# Mutating a nanobody against a Theionarchaea G domain-containing protein

The target is a G domain-containing protein from unclassified Theionarchaea: MWKFTDLENHRCLILGELNTGKTSLTQALLNEAEALRRSIAVIDMAPHKKTGVGGKLVCDCDNNCDYYTTEIATPRLSGKTPEEVINLAELNKQRIDNLLEKYTPRDVLFINDVSIYLQRGDVKKVVSIMSLSKTCIINGYFGTKLGNDPFSQEERTKMKELQNHCDRIVWR

The starting nanobody, numbered sequentially rather than by an antibody scheme: EVQLVESGGGVVQPGGSLRLSCVASRIIVRDETMAWYRQTPGNQRDWLATIFDYGGLAYADSVKGRFTVSRDNAKNTVYLQMNSLRPEDTALYYCRDAYYEYWGQGTLVTVSS

Predicted structure:
Amino acid sequence: MWKFTDLENHRCLILGELNTGKTSLTQALLNEAEALRRSIAVIDMAPHKKTGVGGKLVCDCDNNCDYYTTEIATPRLSGKTPEEVINLAELNKQRIDNLLEKYTPRDVLFINDVSIYLQRGDVKKVVSIMSLSKTCIINGYFGTKLGNDPFSQEERTKMKELQNHCDRIVWR
Amino acid sequence: EVQLVESGGGVVQPGGSLRLSCVASRIIVRDETMAWYRQTPGNQRDWLATIFDYGGLAYADSVKGRFTVSRDNAKNTVYLQMNSLRPEDTALYYCRDAYYEYWGQGTLVTVSS
């Protein structure tokens, strides 16, 4: 079992297929960071939970915790055509880019569901934001069960690129 | 390789002002997220201010309202305007490129009577 103090001062990326406990592990680590009274920013890119899919982190941030989120579509679950999937992913990218215009770095950064952004978003932007914090705990989808079409392959390629900028990889 | 050269540090009385400069080479400051940090002996570097590649600004609570980050794209330079300086602002100040993670050599600011 990973503890927050084991990951402090590292760039940790939590990867796996859907429903493998990535969000639950991230939530547990967030709760530990809050209990330690760390200065926390949470960028929550997950959709609202819907029939067992998705799910945002719960942040009890009454002191040194900033919570950033926006409305997020589910491209592969809601899109009926390849074009619609891409359009929904582009909408997510735009919404998250707008959200990040208000971002202020803290010592500890949590990102929930970064793969949603990277379907159309820029790895450089994620890396730049990560480098502004001493500790990063980031989760995202990495697998083949949602598809192996060109859209899904591009997402996976960007997630692989992000891995090169992290020093702790946790597979779920 | 990216080079960042800070300047403008010095000795100043409490309540005074300084403007720090960070001249960059081998990168285009307009396209980068750039940040200022400071460090006191025996401590880790503390984040102070960021100017994002899209132009947005962010500040640490300890300096908000007193420090202003800006850039001059024609000179490929990032600035930190420091006003209402206090003795606890005494530190070595660093400029940083967030994506490439290069640091400058630092410029010393001393706030004392």
């Amino acid at each position: 079992m990973w503890k927050f103090t084991d990951l402090e001062n590292h760039r940790c990326l939590i990867l796996g297929e859907l429903n493998t406990g990535k969000t639950s592990l991230t939530q547990a680590l967030l709760n530990e960071a809050e209990a330690l009274r760390r200065s926390i920013a949470v960028i929550d890119m997950a959709p609202h939970k819907k029939t067992g899919v998705g799910g945002k982190l719960v942040c009890d941030c009454d002191n040194n915790c900033d919570y950033y989120t926006t409305e997020i579509a589910t491209p592969r679950l809601s899109g009926k055509t390849p074009e619609e999937v891409i359009n929904l992913a582009e909408l997510n990218k735009q919404r998250i880019d707008n959200l990040l215009e208000k971002y202020t770095p803290r010592d500890v950064l949590f990102i929930n569901d970064v793969s949603i952004y990277l379907q159309r978003g820029d790895v450089k932007k994620v890396v730049s934001i990560m480098s502004l914090s001493k500790t990063c705990i980031i989760n995202g989808y990495f697998g083949t069960k949602l598809g192996n079409d060109p859209f899904s392959q591009e997402e996976r390629t960007k997630m692989k690129e992000l891995q090169n900028h992290c020093d702790r990889i946790v597979w779920r | 390789e990216v080079q960042l050269v800070e300047s403008g540090g010095g000795v100043v009385q409490p309540g005074g002002s300084l403007r720090l400069s960070c001249v960059a080479s081998r990168i285009i400051v307009r396209d980068e997220t750039m940040a200022w940090y400071r460090q006191t002996p025996g401590n880790q570097r503390d984040w102070l201010a960021t100017i994002f590649d899209y132009g947005g600004l962010a500040y640490a609570d300890s300096v908000k309202g007193r420090f202003t980050v800006s850039r001059d794209n024609a000179k490929n330079t990032v600035y930190l305007q420091m006003n209402s300086l206090r003795p606890e602002d005494t530190a070595l100040y660093y400029c940083r490129d967030a994506y490439y993670e290069y640091w400058g050599q630092g410029t010393l600011v001393t706030v004392s009577s």

All structures and binding outcomes here are computed predictions, not measurements.

## 1. Tyr54→Asp

Once Tyr54→Asp is in the sequence, predicted affinity is far lower than at the start. In CDR2, Tyr54 hydrogen-bonds to the backbone of target Leu100 and rests against target Glu101 and Lys125. With aspartate, the binder cannot be placed reliably. I suspect that losing the ring and bringing a negative charge near target Glu101 both hurt. The starting sequence remains the reference, the design that each new mutation is built on and compared with.

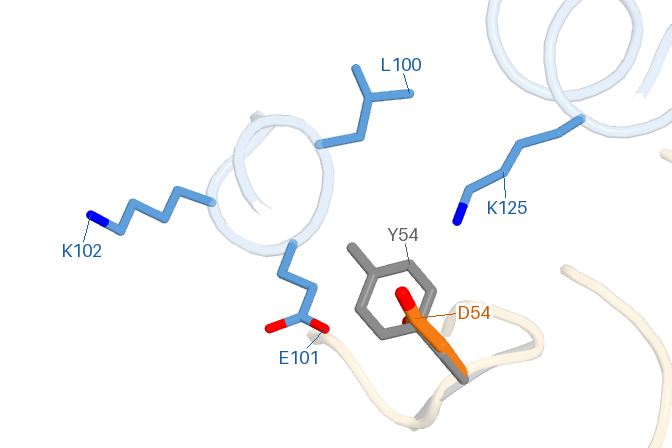
Tyr54→Asp laid onto the earlier pose, with the old side chain gray, the new one orange, and target Leu100, Glu101, Lys102 and Lys125 blue. The close-ups each come from a single predicted structure, whose polar contacts are dashed; a bond that most other predictions lack is treated as absent in the text.

## 2. Thr50→Gly

The way I see it, Thr50→Gly is a gain for predicted binding. This CDR2 threonine only grazes target Pro105 and Leu132, and glycine makes no lasting contact, so the contacts don't explain the improvement. Perhaps removing the branched side chain lets its neighbors settle better. Gly50 joins the reference.

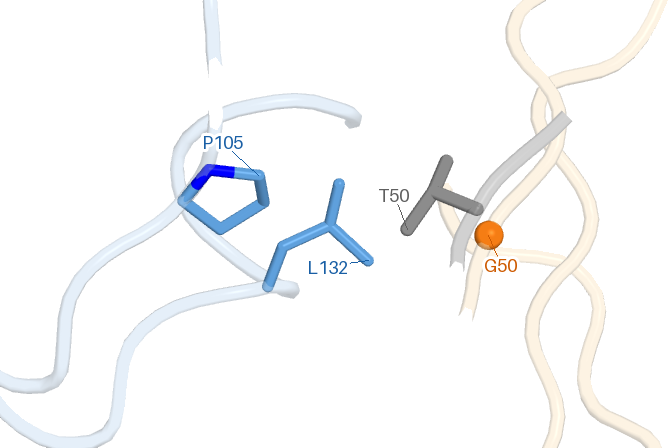
Thr50→Gly beside target Pro105 and Leu132.

## 3. Tyr100→Trp

The modeled complex bearing Tyr100→Trp is likely much looser than with the reference. In CDR3, Tyr100 just brushes target Lys124, while tryptophan finds no consistent partner. So small a lost contact hardly accounts for the drop, though the larger ring may disturb the loop. Tyr100 stays.

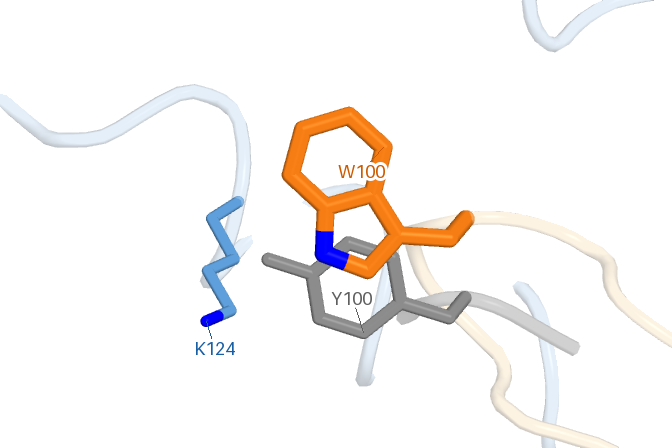
Tyr100→Trp near target Lys124.

## 4. Tyr99→Phe

In the Tyr99→Phe variant, predicted recognition of the target is far poorer than in the reference. Both rings at this CDR3 position lie against target Lys124 and Val127, and phenylalanine also reaches target His165. Elsewhere, binder Phe52 loses its contact with target Tyr103. The only chemical difference is the hydroxyl, so I infer that it helps position the ring, although no hydrogen bond to the target is evident. Tyr99 is kept.

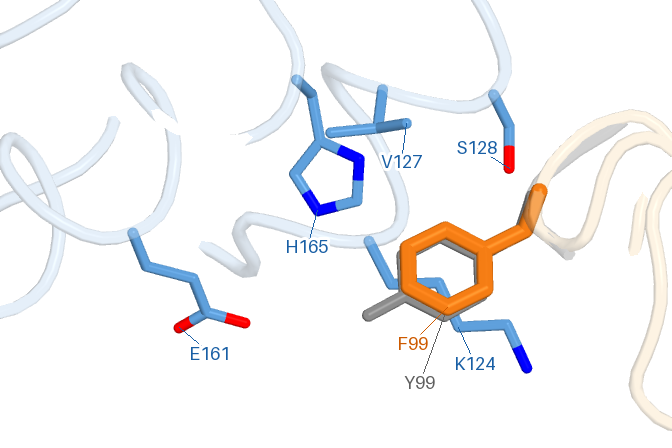
Tyr99→Phe among target Lys124, Val127, Ser128, Glu161 and His165.

## 5. Glu32→Ser

As far as binding the target goes, Glu32→Ser is predicted to be highly detrimental. Glu32 in CDR1 forms a salt bridge with target Lys124, and the serine variant has no dependable binding orientation. Serine lacks both the charge and the reach for that pairing, which suggests the bridge is an anchor. The reference keeps Glu32.

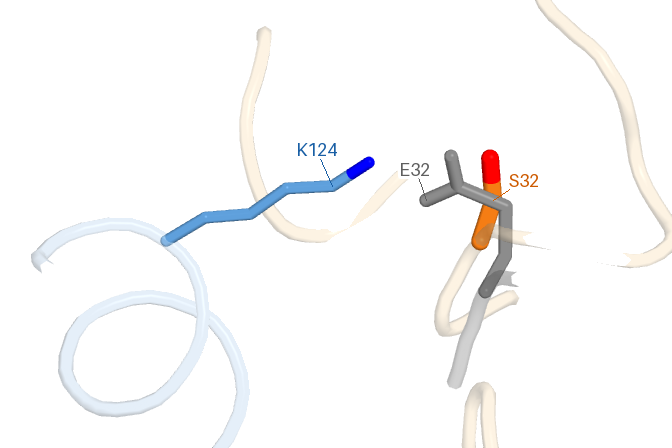
Glu32→Ser with target Lys124.

## 6. Gly55→Ile

Gly55→Ile yields a binder expected to grip the target much less firmly than the reference. Gly55 in CDR2 has no persistent target contact, yet isoleucine leaves the whole docking uncertain. Glycine allows backbone angles that β-branched residues strongly resist, so the cost may lie in the loop's shape. The mutation is dropped.

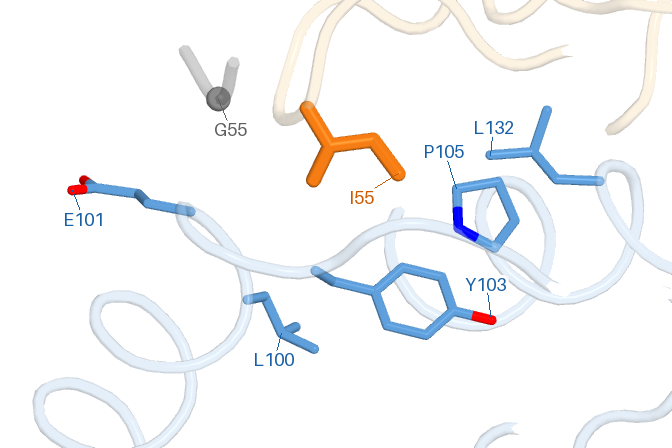
Gly55→Ile with target Leu100, Glu101, Tyr103, Pro105 and Leu132.

## 7. Asp31→Lys

Once Asp31→Lys is in place, computed affinity is lower. Either residue at this CDR1 position only skims target Lys124, but the variant loses the contact between binder Ala58 and target Thr104. Reversing the charge near a target lysine plausibly turns a weak attraction into repulsion. Asp31 stays.

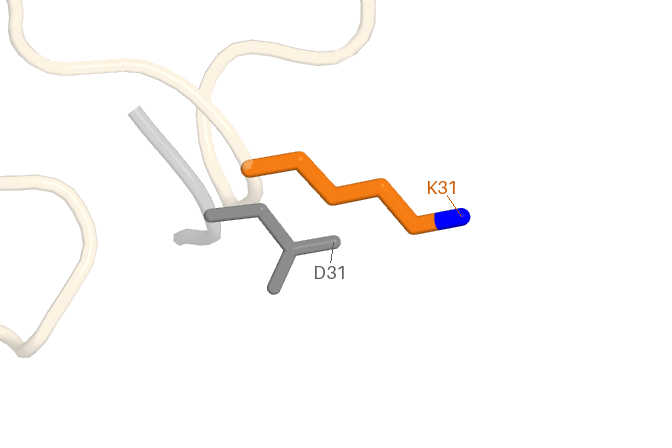
Asp31→Lys, with no target residue close enough to be drawn.

## 8. Tyr54→Ile

As I read the prediction, Tyr54→Ile is a loss for binding. In the current reference, Tyr54 makes only glancing contact with target Glu101, whereas isoleucine sits against target Leu100 and Glu101. Binder Gln44 gains a hydrogen bond to target Lys134, and binder Trp47 and Phe52 pick up target Thr104 and Ile129, respectively. Binder Ala58 loses target Thr104.

Those added contacts don't explain a worse result. A purely nonpolar side chain may simply be a poor match for this charged patch. The reference is unchanged.

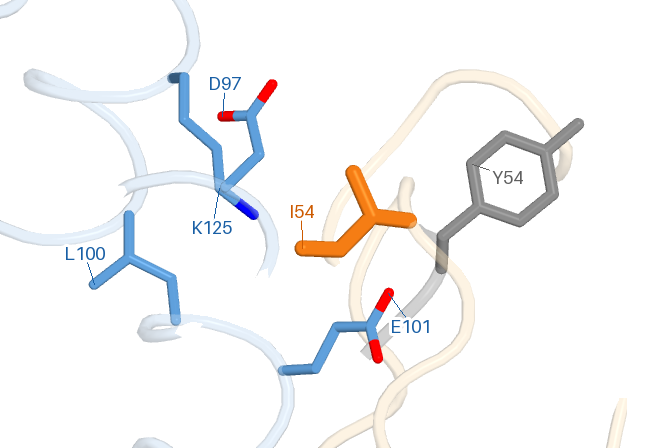
Tyr54→Ile among target Asp97, Leu100, Glu101 and Lys125.

## 9. Gly55→Arg

With Gly55→Arg, the complex is predicted to be far looser than with the reference. Like glycine, arginine holds no stable contact with the target, although binder Tyr54 now leans on target Leu100. Two very different side chains have fared badly here, which points to a need for glycine's small size or backbone freedom. Gly55 is retained.

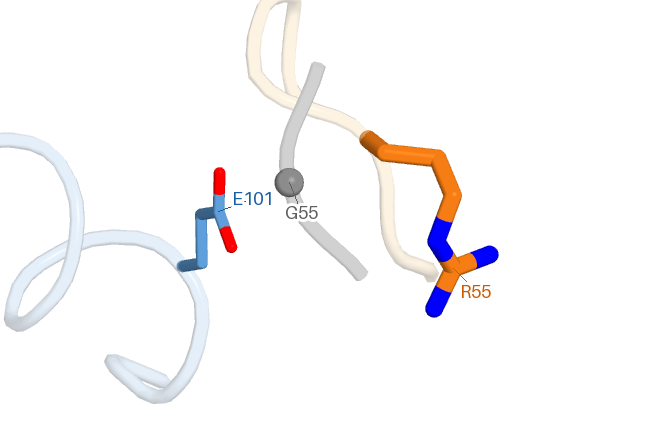
Gly55→Arg near target Glu101.

## 10. Ala98→Gly

In the Ala98→Gly variant, modeled recognition is much poorer than in the reference. Ala98 in CDR3 nestles against target Ser128, and its backbone hydrogen-bonds to target Ser131. With glycine, no convincing complex emerges. Glycine could in principle make the same hydrogen bond, so the methyl group probably matters for packing or for restraining the loop. Ala98 stays.

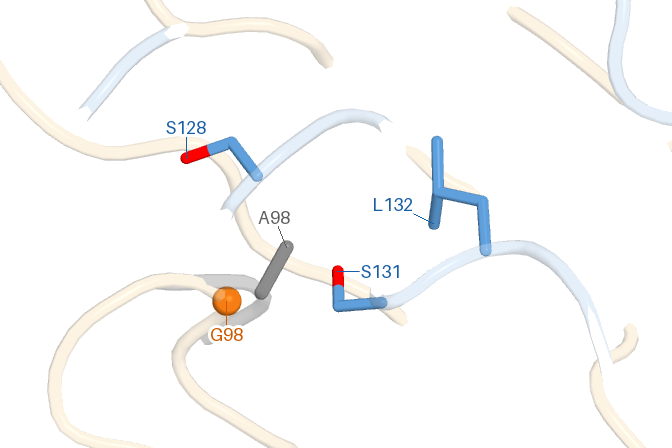
Ala98→Gly beside target Ser128, Ser131 and Leu132.

## 11. Tyr99→Thr

For predicted binding, Tyr99→Thr is strongly detrimental. The tyrosine ring covers target Lys124 and Val127, while the threonine variant has no well-defined placement. Threonine has a hydroxyl but little reach. Taken with the phenylalanine result, this suggests the site favors the ring and its hydroxyl together. Tyr99 again remains.

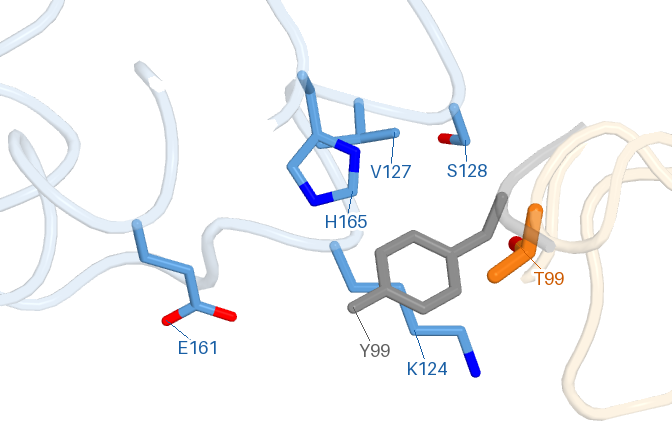
Tyr99→Thr among target Lys124, Val127, Ser128, Glu161 and His165.

## 12. Thr33→Ile

Thr33→Ile yields a binder predicted to grip the target more firmly than the reference. Thr33 in CDR1 scarcely reaches target Ser128 and Leu132, while isoleucine packs against target Lys125 and Ser128. Binder Asp53 also gains a salt bridge with target Lys125, and binder Trp47 gains contact with target Thr104.

Isoleucine keeps threonine's β-branching but is larger and nonpolar, so it may fill the space better and steady the neighboring loop. Ile33 is carried forward with Gly50.

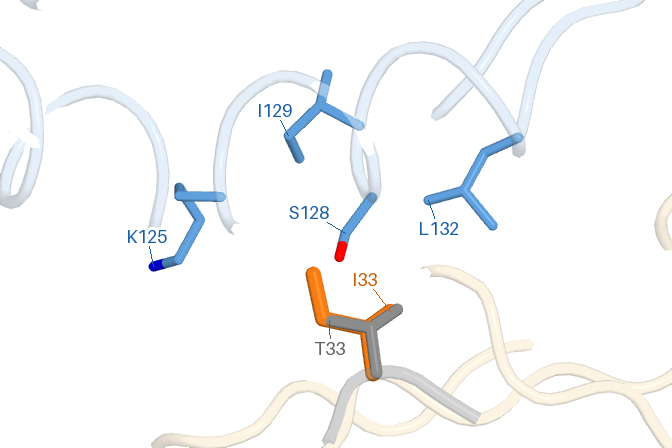
Thr33→Ile with target Lys125, Ser128, Ile129 and Leu132.

## 13. Asp53→Ser

Once Asp53→Ser is in the sequence, affinity is expected to be much lower. Asp53 in CDR2 supplies the newly formed salt bridge to target Lys125, and with serine the binder's position becomes uncertain. As with binder Glu32, a neutral hydroxyl seems a poor substitute for a carboxylate facing a lysine. Asp53 is kept.

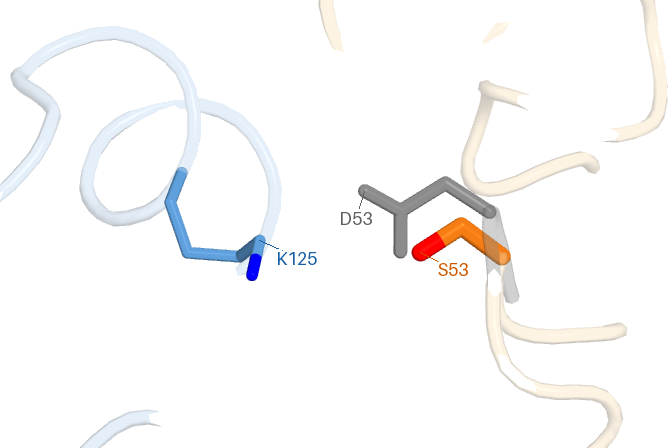
Asp53→Ser with target Lys125.

## 14. Tyr54→Lys

The way I see it, Tyr54→Lys is a gain for modeled binding. In this reference, Tyr54 hydrogen-bonds to the backbones of target Leu100 and Glu101 and rests on the latter. Lysine lies along target Asp97 and Glu101, forming a salt bridge to the first and a backbone hydrogen bond to the second.

Target Glu101 also gains a hydrogen bond from the backbone of binder Gly55 and packing from binder Phe52. There are possible costs: Phe52 leaves target Leu132, and binder Asp53 comes near the like-charged target Glu101.

My inference is that this acidic patch rewards a positive charge. That fits the poorer results for aspartate and isoleucine, although those come from earlier references. Lys54 is carried forward.

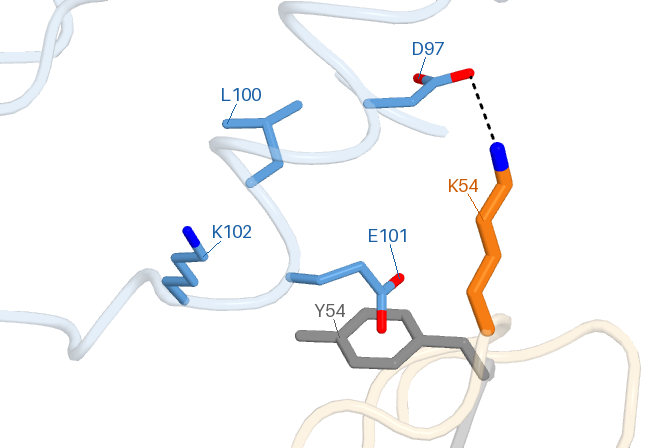
Tyr54→Lys beside target Asp97, Leu100, Glu101 and Lys102.

## 15. Ile33→Ser

The computed complex bearing Ile33→Ser is likely far looser than with the reference. Ile33 now fits against target Ser128 and Ile129, and the serine variant has no trustworthy bound arrangement. Isoleucine outperforms both threonine and serine, so nonpolar bulk appears to be what counts here. Ile33 stays.

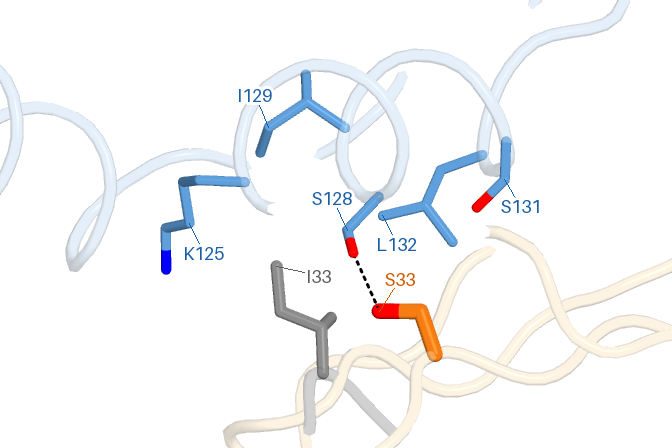
Ile33→Ser among target Lys125, Ser128, Ile129, Ser131 and Leu132.

## What this target wants from a binder

The best design overall is design 14, which combines Thr33→Ile, Thr50→Gly and Tyr54→Lys. It is predicted to bind far better than the start, with a confidently modeled interface.

Its sequence: EVQLVESGGGVVQPGGSLRLSCVASRIIVRDEIMAWYRQTPGNQRDWLAGIFDKGGLAYADSVKGRFTVSRDNAKNTVYLQMNSLRPEDTALYYCRDAYYEYWGQGTLVTVSS

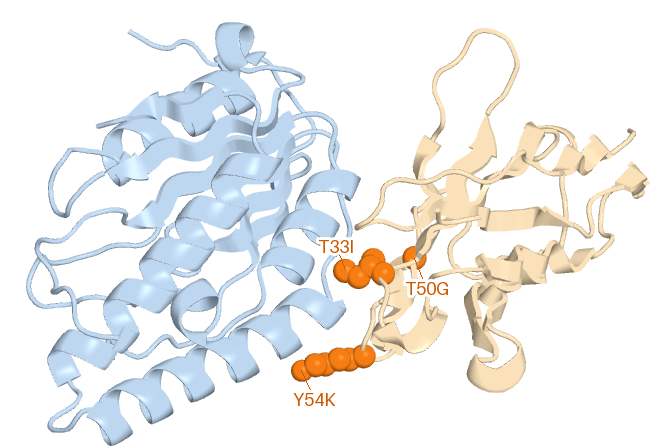
The final complex, with the target pale blue, the binder pale orange, and side chains that differ from the start as orange spheres.

The predictions favor matched charges: acidic binder Glu32 and Asp53 opposite target Lys124 and Lys125, and basic binder Lys54 opposite target Asp97. They also favor close packing along the target helix spanning Lys124 to Ser131, supplied by the binder's nonpolar Ile33, small Ala98 and aromatic Tyr99. Glycine is preferred at binder positions 50 and 55.

Other modeled contacts are untested by mutation. Binder Phe52 sits among target Leu100, Glu101, Tyr103 and Ile129, while binder Trp47 and Ala58 cover the target loop around Thr104. Binder Gln44, Arg96 and Glu101 make polar links to target Lys134, Ser131 and Arg11, respectively.

On the binder, the predictions argue against removing the acids at 32 and 53, reversing the charge at 31, or putting aspartate or isoleucine at 54. They likewise disfavor adding bulk at 55 or 100, shrinking 33 or 98, and giving up either the ring or the hydroxyl of Tyr99.